# Shaping a Minibinder for an RRXRR Domain Protein

A tryptophan shares a helix with a cluster of arginines at the binding site of our target, an RRXRR domain-containing protein from Clostridia. Facing it is an 81-residue minibinder. Every structure and outcome here is computed, and none is measured in an experiment.

Target sequence: MKTLKLRFLAAEIELHWWFIRRQRRKGNALLKAGIPRSSPKINKLNRRYSSRCAKVINAQKKYEHVLPLTRG

Starting binder: MSAEQARELYERFKSAESDEERRRIVREGVEALPEESIEEVGRELERRADSDTEPGYAGELYALFAQFARRRRLRRAAAAQ

Modelled complex:
């Protein structure tokens, strides 16, 4: 039960990190292309990006609640 | 003092040219902080992430900081036993 839950949370965490990095790179590419920081396209990416960051933080908290003390 | 440390970490994070460098900056920054400073710096980074004033950097920095701070906390808890 705990081992399976931890594997699921770890996979969820990795997926969120993959999206976070991809979304940041997309935002940076738009800025380099001259799209204004205030543009609707950048604002939409920031909202998606911030939402994904919140999800990874929540998944990490859940992982800590399930994880028994380990010696690293 | 914690706000200055959080700001410096944020500026270095934003200036990095690769994901590897960003991860290293946060890992080393967490490891260099005094134990009593970790929570204070984390709160400042959380505040910056909640304000969402930059294209995604504040949220990512906070998420990485929280990850490395948790790992450090677990290592220190194990060492204290």
């Amino acid at each position: 039960m705990k081992t399976l839950k931890l594997r699921f949370l770890a996979a969820e965490i990795e997926l969120h990190w993959w999206f976070i990095r991809r979304q940041r790179r997309k935002g940076n590419a738009l800025l380099k292309a001259g799209i204004p920081r205030s543009s609707p396209k950048i604002n939409k990416l920031n909202r998606r990006y911030s939402s994904r960051c919140a999800k990874v933080i929540n998944a990490q908290k859940k992982y800590e609640h399930v994880l028994p003390l380990t010696r690293g | 003092m914690s706000a200055e440390q959080a700001r410096e970490l944020y500026e270095r994070f934003k200036s990095a040219e690769s994901d590897e460098e960003r991860r290293r900056i946060v890992r080393e920054g967490v490891e260099a902080l005094p134990e009593e400073s970790i929570e204070e710096v984390g709160r400042e980074l959380e505040r910056r992430a909640d304000s969402d004033t930059e294209p995604g950097y504040a949220g990512e920095l906070y998420a990485l900081f929280a990850q490395f701070a948790r790992r450090r906390r677990l290592r220190r808890a194990a060492a204290a036993q």

Each mutant carries substitutions in the binder and is compared with the current lead, initially the starting design.

## R to S at position 70

Q: Binder R70, on helix 4, forms a salt bridge with target E64. Does serine improve, impair or maintain binding?

A: It likely maintains predicted binding, and the lead stays. S70 hydrogen-bonds to target Q60 and E64, while binder R73 takes up the bridge, perhaps compensating. Binder D19 loses contact with target R21 and R25.

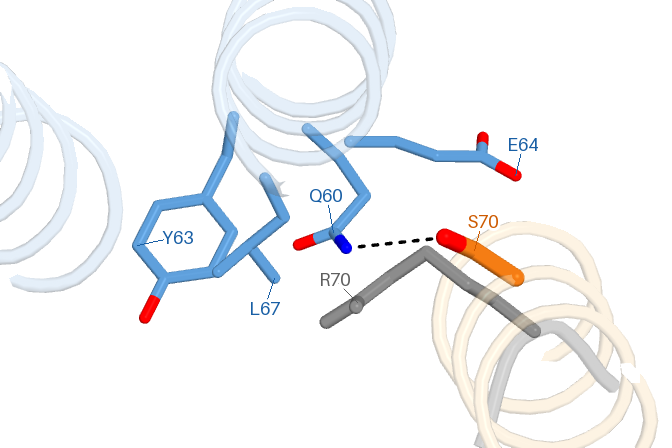
R to S at position 70, with the old side chain gray, the new one orange, and target residues including Q60 and E64 blue. The close-ups each come from a single predicted structure, whose polar contacts are dashed; only those that persist from model to model count as bonds in the text.

## A to M at position 78

Q: Binder A78, late in helix 4, has no lasting contact with the target. Does methionine leave the target bound more firmly?

A: No, about as firmly in the model, so we keep alanine. The longer side chain finds no steady partner either.

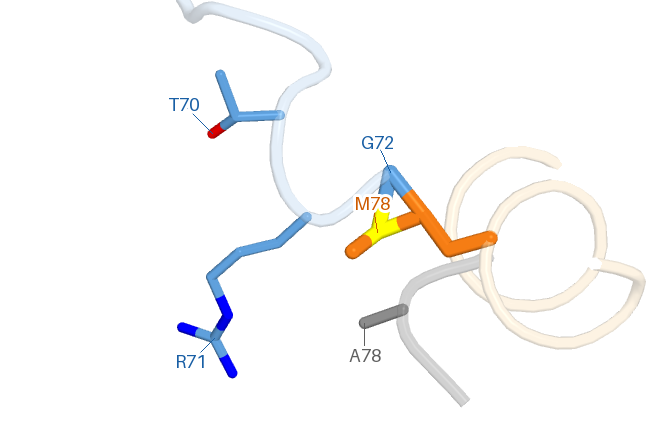
A to M at position 78, with target T70, R71 and G72.

## A to P at position 66, R to I at position 70

Q: In helix 4, binder A66 grazes target Q60, and R70 pairs with target E64. Are proline and isoleucine worth adopting?

A: No, predicted binding declines, and the binder cannot be placed reliably. Proline may disrupt the helix, or isoleucine may suit these polar neighbours less well than serine does.

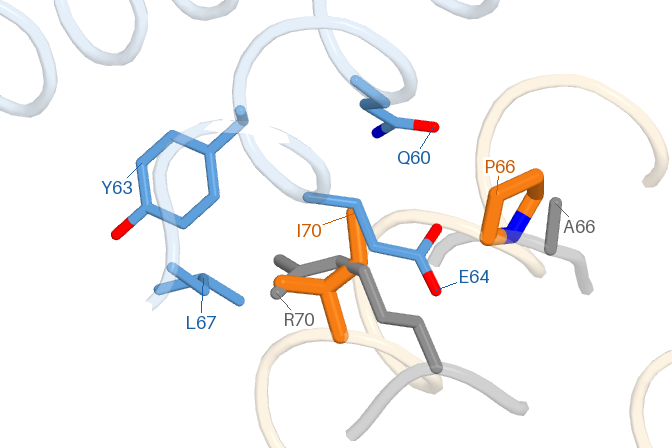
A to P at position 66 and R to I at position 70, with target Q60 and E64.

## R to Q at position 22

Q: Binder R22, on helix 2, lies against target R24 despite their shared positive charge. Is binding lower or higher with glutamine?

A: Lower, by prediction, and the binding arrangement becomes uncertain. Removing a repulsion sounds helpful, but the long side chain may supply useful packing or support the binder's fold.

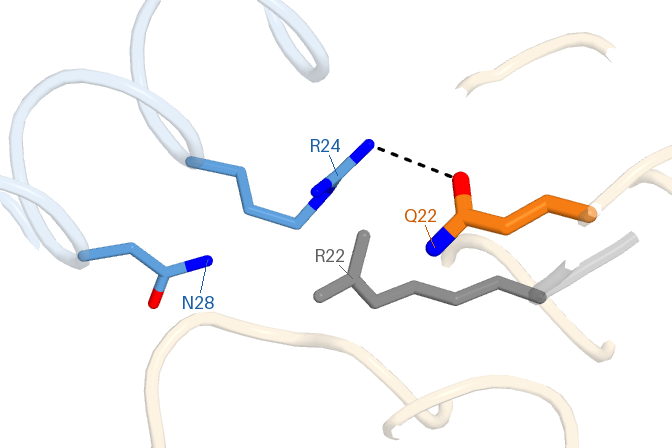
R to Q at position 22, with target R24 and N28.

## G to F at position 56

Q: Binder G56, in the loop before helix 4, makes backbone hydrogen bonds with target N46 and Y49. How does predicted affinity change with phenylalanine?

A: Predicted affinity rises sharply, and this mutant becomes the current lead. F56 keeps those bonds and nestles among target R24, G27, L31, I42, L45, N46 and Y49. The ring probably fills a largely hydrophobic pocket between helices that glycine leaves empty. Binder Q67 also gains contact with target Q60.

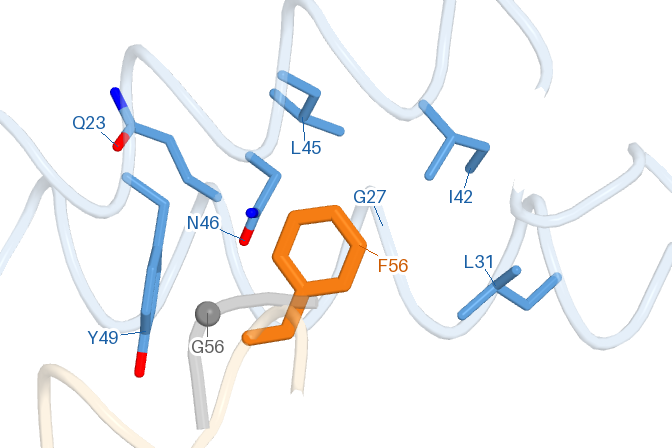
G to F at position 56, with target G27, L31, L45 and Y49.

## G to P at position 59

Q: Binder G59, at the start of helix 4, only brushes target Y49 and C53. Does the proline mutant gain or lose affinity?

A: It gains predicted affinity and becomes the current lead. P59 rests against target Y49, S50 and C53, and binder P55 reaches target I42, though binder E60 gives up some contact. Proline is often comfortable in a helix's first turn, where it may add both packing and rigidity.

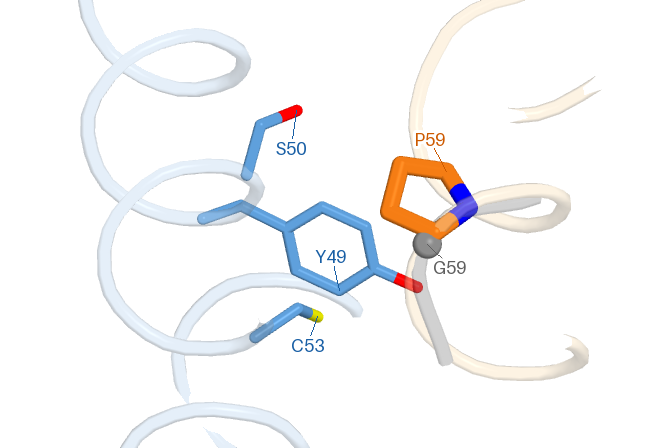
G to P at position 59, with target Y49, S50 and C53.

## Q to S at position 67

Q: Binder Q67, on helix 4, hydrogen-bonds to target W17 and Q60. Would you estimate that serine improves, impairs or maintains binding?

A: It likely maintains modelled binding, and the lead is unchanged. S67 only skims target Q60 and E64, suggesting that glutamine's hydrogen bonds add little overall.

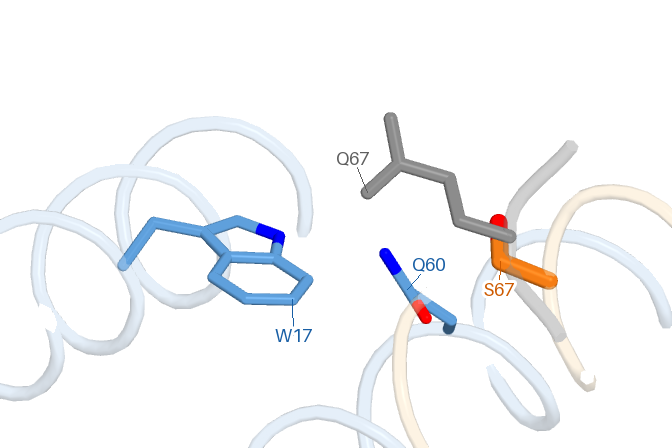
Q to S at position 67, with target W17 and Q60.

## F to I at position 56, Q to H at position 67

Q: Binder F56 occupies the pocket, and Q67 bonds to target W17 and Q60. Do isoleucine and histidine hold the target more firmly?

A: No, far less firmly in the prediction. I56 touches only target G27 and L31, while H67 leans on target Q60 without hydrogen bonding. An underfilled pocket is plausible, though neither substitution is tested alone.

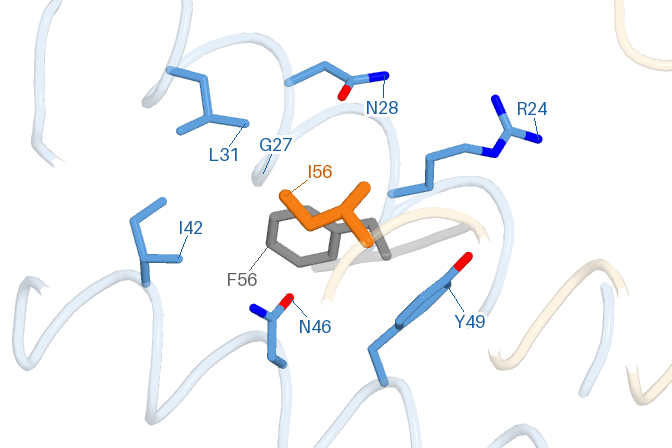
F to I at position 56, with target G27, L31 and Y49.

## Q to R at position 67, R to S at position 70

Q: Binder Q67 bonds to target W17 and Q60, while R70 touches target K61 and bridges to E64. Are arginine at 67 and serine at 70 worth keeping?

A: Yes, predicted binding improves, and both enter the current lead. R67 forms a salt bridge with target E14 and lies along Q60, while S70 hydrogen-bonds to target E64. Serine alone changes little in the starting design, which hints at the new charge pair, but the substitutions may cooperate.

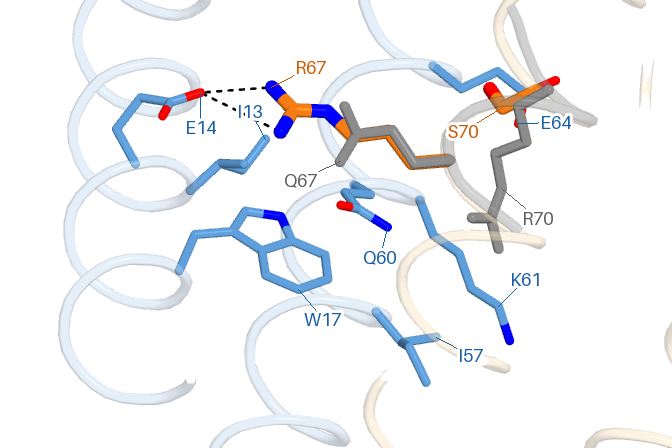
Q to R at position 67 and R to S at position 70, with target E14, Q60 and E64.

## D to L at position 19, E to F at position 60

Q: Binder D19, on helix 2, pairs with target R24 and R25. Binder E60, on helix 4, bridges to target R24 and hydrogen-bonds to Y49. Is binding lower or higher with leucine and phenylalanine?

A: Much lower, as computed, and no dependable complex emerges. Together the substitutions remove acidic partners from the target's arginines, which hydrophobic side chains presumably cannot replace.

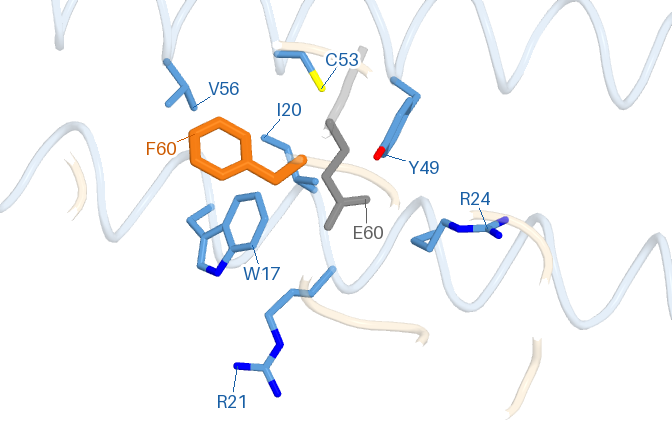
E to F at position 60, with target W17, I20, R24 and Y49.

## F to Q at position 56, Y to N at position 57

Q: Binder F56 fills the pocket, and its loop neighbour Y57 touches target R24 and hydrogen-bonds to N28. What do glutamine and asparagine do to affinity?

A: Predicted affinity falls steeply. Q56 hydrogen-bonds to target R24, N46 and Y49, and N57 to target R24, but most of their packing disappears. Polar bonds seem a poor exchange for aromatic bulk here.

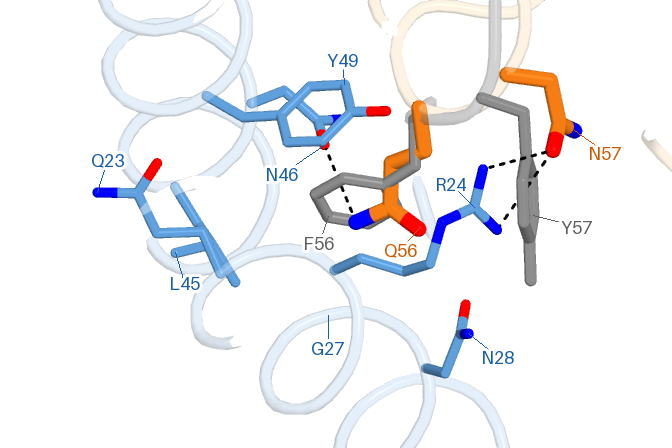
F to Q at position 56 and Y to N at position 57, with target R24, N46 and Y49.

## R to Y at position 22, P to I at position 59

Q: Binder R22 meets target R24, and P59 sits against target Y49, S50 and C53. Does a mutant with tyrosine and isoleucine gain or lose affinity?

A: It loses a great deal of predicted affinity. Y22 still meets target R24, though binder Y57 no longer does, and I59 misses only target S50. These modest shifts hardly explain so large a drop.

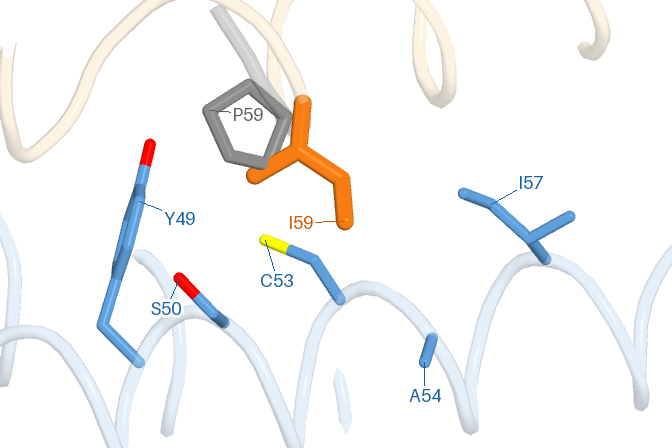
P to I at position 59, with target Y49, S50 and C53.

## F to A at position 56

Q: Binder F56 spans the pocket from target L31 to Y49. Does alanine improve, impair or maintain binding?

A: It likely impairs binding, by a large predicted margin. A56 makes just a backbone hydrogen bond with target Y49, and binder P55 and Y57 lose contacts too. This single substitution isolates the ring, which appears to anchor the surrounding loop.

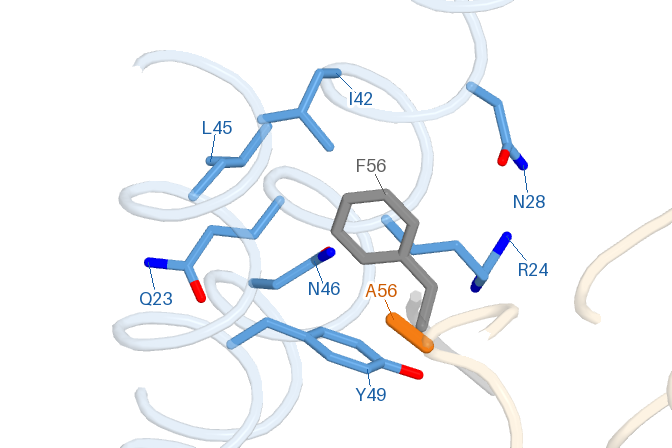
F to A at position 56, with target L45, N46 and Y49.

## D to I at position 19, R to A at position 73

Q: Binder D19 bridges to target R24 and R25, and binder R73, on helix 4, to target E64. With isoleucine and alanine, is the target bound more firmly?

A: No, the modelled grip is far weaker, with no trustworthy placement. Removing charge pairs at separate parts of the interface may be responsible, but we cannot divide the blame.

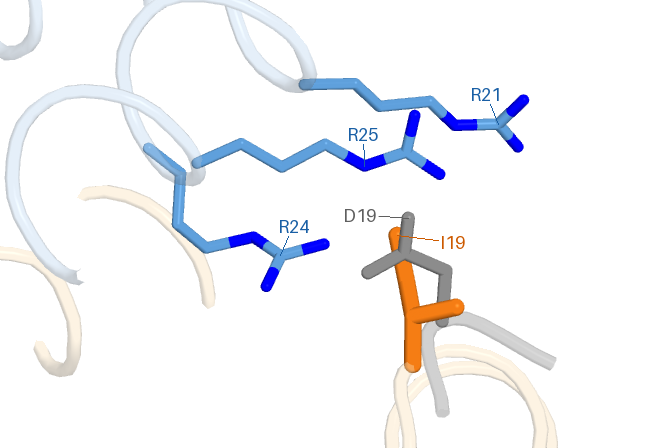
D to I at position 19, with target R21, R24 and R25.

## P to Y at position 55

Q: Binder P55, in the loop, contacts target R37, I42 and N46. Would tyrosine be worth adopting?

A: No, predicted binding declines. Y55 touches the same residues, and binder F56 even gains contacts, so the interface offers no clear explanation. Proline may help by restraining the loop.

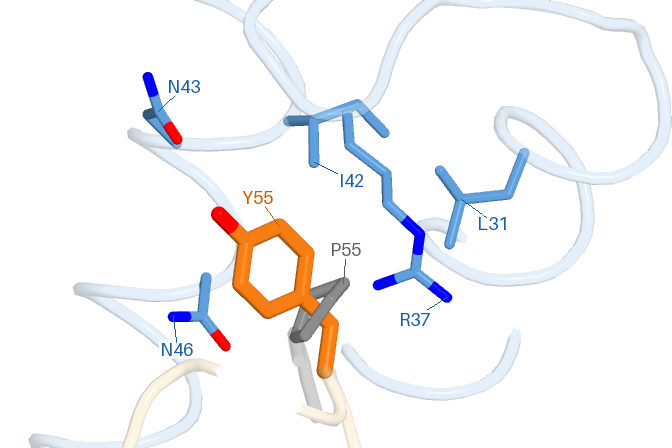
P to Y at position 55, with target R37, I42 and N46.

## F to A at position 56, A to V at position 63

Q: Binder F56 sits in the pocket, while A63, on helix 4, tucks against target W17 and I57. Is binding lower or higher with alanine at 56 and valine at 63?

A: Far lower in the model, which cannot settle on an arrangement. Removing the ring already causes a large loss alone, so we learn little about valine.

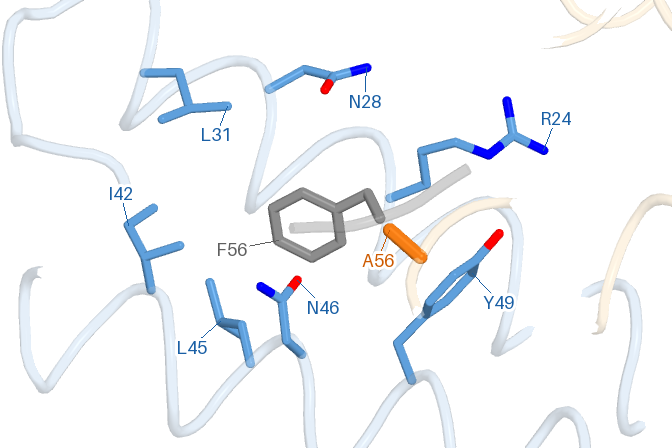
F to A at position 56, with target L31, N46 and Y49.

## Y to D at position 62

Q: Binder Y62, on helix 4, leans on target I57. How does affinity respond to aspartate?

A: Predicted affinity drops heavily, and the binder's position becomes uncertain. A short, charged side chain probably covers isoleucine poorly and may also destabilize the binder's helix.

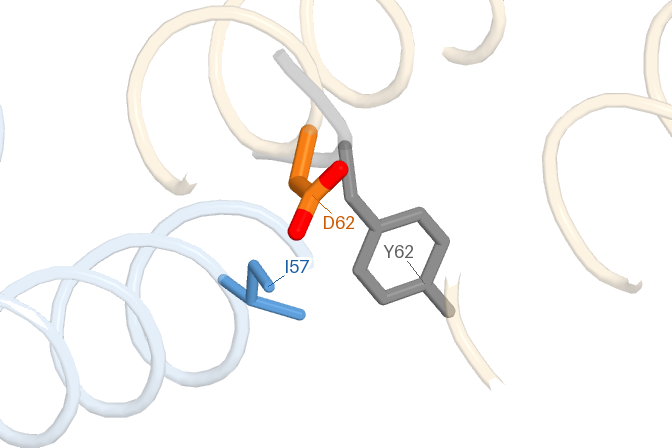
Y to D at position 62, overlaid on the earlier design's pose, with target I57.

## F to L at position 56, A to G at position 63

Q: Binder F56 reaches target L45 and Y49 in the pocket, and A63 meets target W17 and I57. Does a mutant with leucine and glycine gain or lose affinity?

A: It loses predicted affinity by a wide margin. L56 lies against target G27, N28 and L31, all on one side of the pocket, and G63 scarcely reaches the target. Reduced packing at either position could contribute, as could glycine's flexibility.

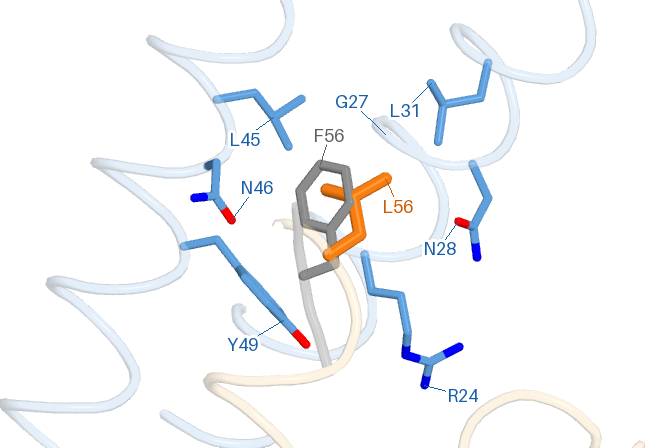
F to L at position 56, with target G27, N28, L31 and Y49.

## What this target wants

The best design overall carries G to F at position 56, G to P at position 59, Q to R at position 67 and R to S at position 70. Its interface is confidently modelled, and its predicted binding is far better than the starting design's.

Final binder: MSAEQARELYERFKSAESDEERRRIVREGVEALPEESIEEVGRELERRADSDTEPFYAPELYALFARFASRRRLRRAAAAQ

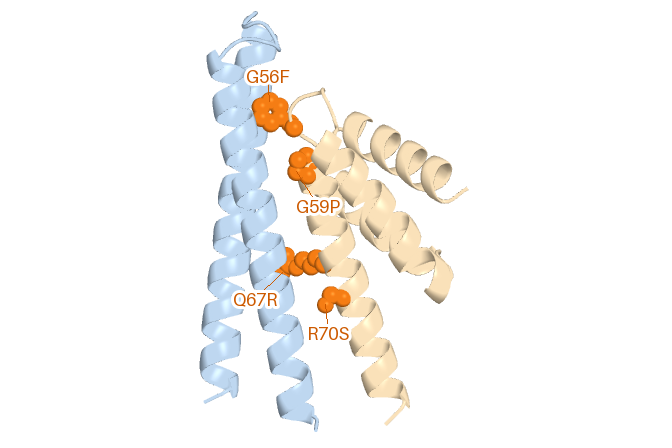
The final complex, with the target pale blue, the binder pale orange and the substituted side chains as orange spheres.

Above all, the predictions favor phenylalanine at binder position 56, in the pocket lined by target G27, L31, L45 and Y49. Every mutant that replaces it with a smaller, aliphatic or polar residue fares far worse, although most carry a second substitution. Nearby, they favor proline at positions 55 and 59, and tyrosine at 62 against target I57. Binder Y57 and A63 also supply packing, but neither is tested alone.

Around this core, the predictions favor matching charges: binder D19 and E60 facing the target's arginines, and binder R67, accompanied by S70, facing target E14. That evidence comes from paired substitutions. Binder R22 is the exception, preferred to glutamine even beside target R24. Methionine at 78 offers little, as does serine alone at 67 or 70.

The changes they discourage are emptying the pocket, trading the acidic residues for hydrophobic ones, placing aspartate at 62 and, more tentatively, putting proline in the middle of helix 4.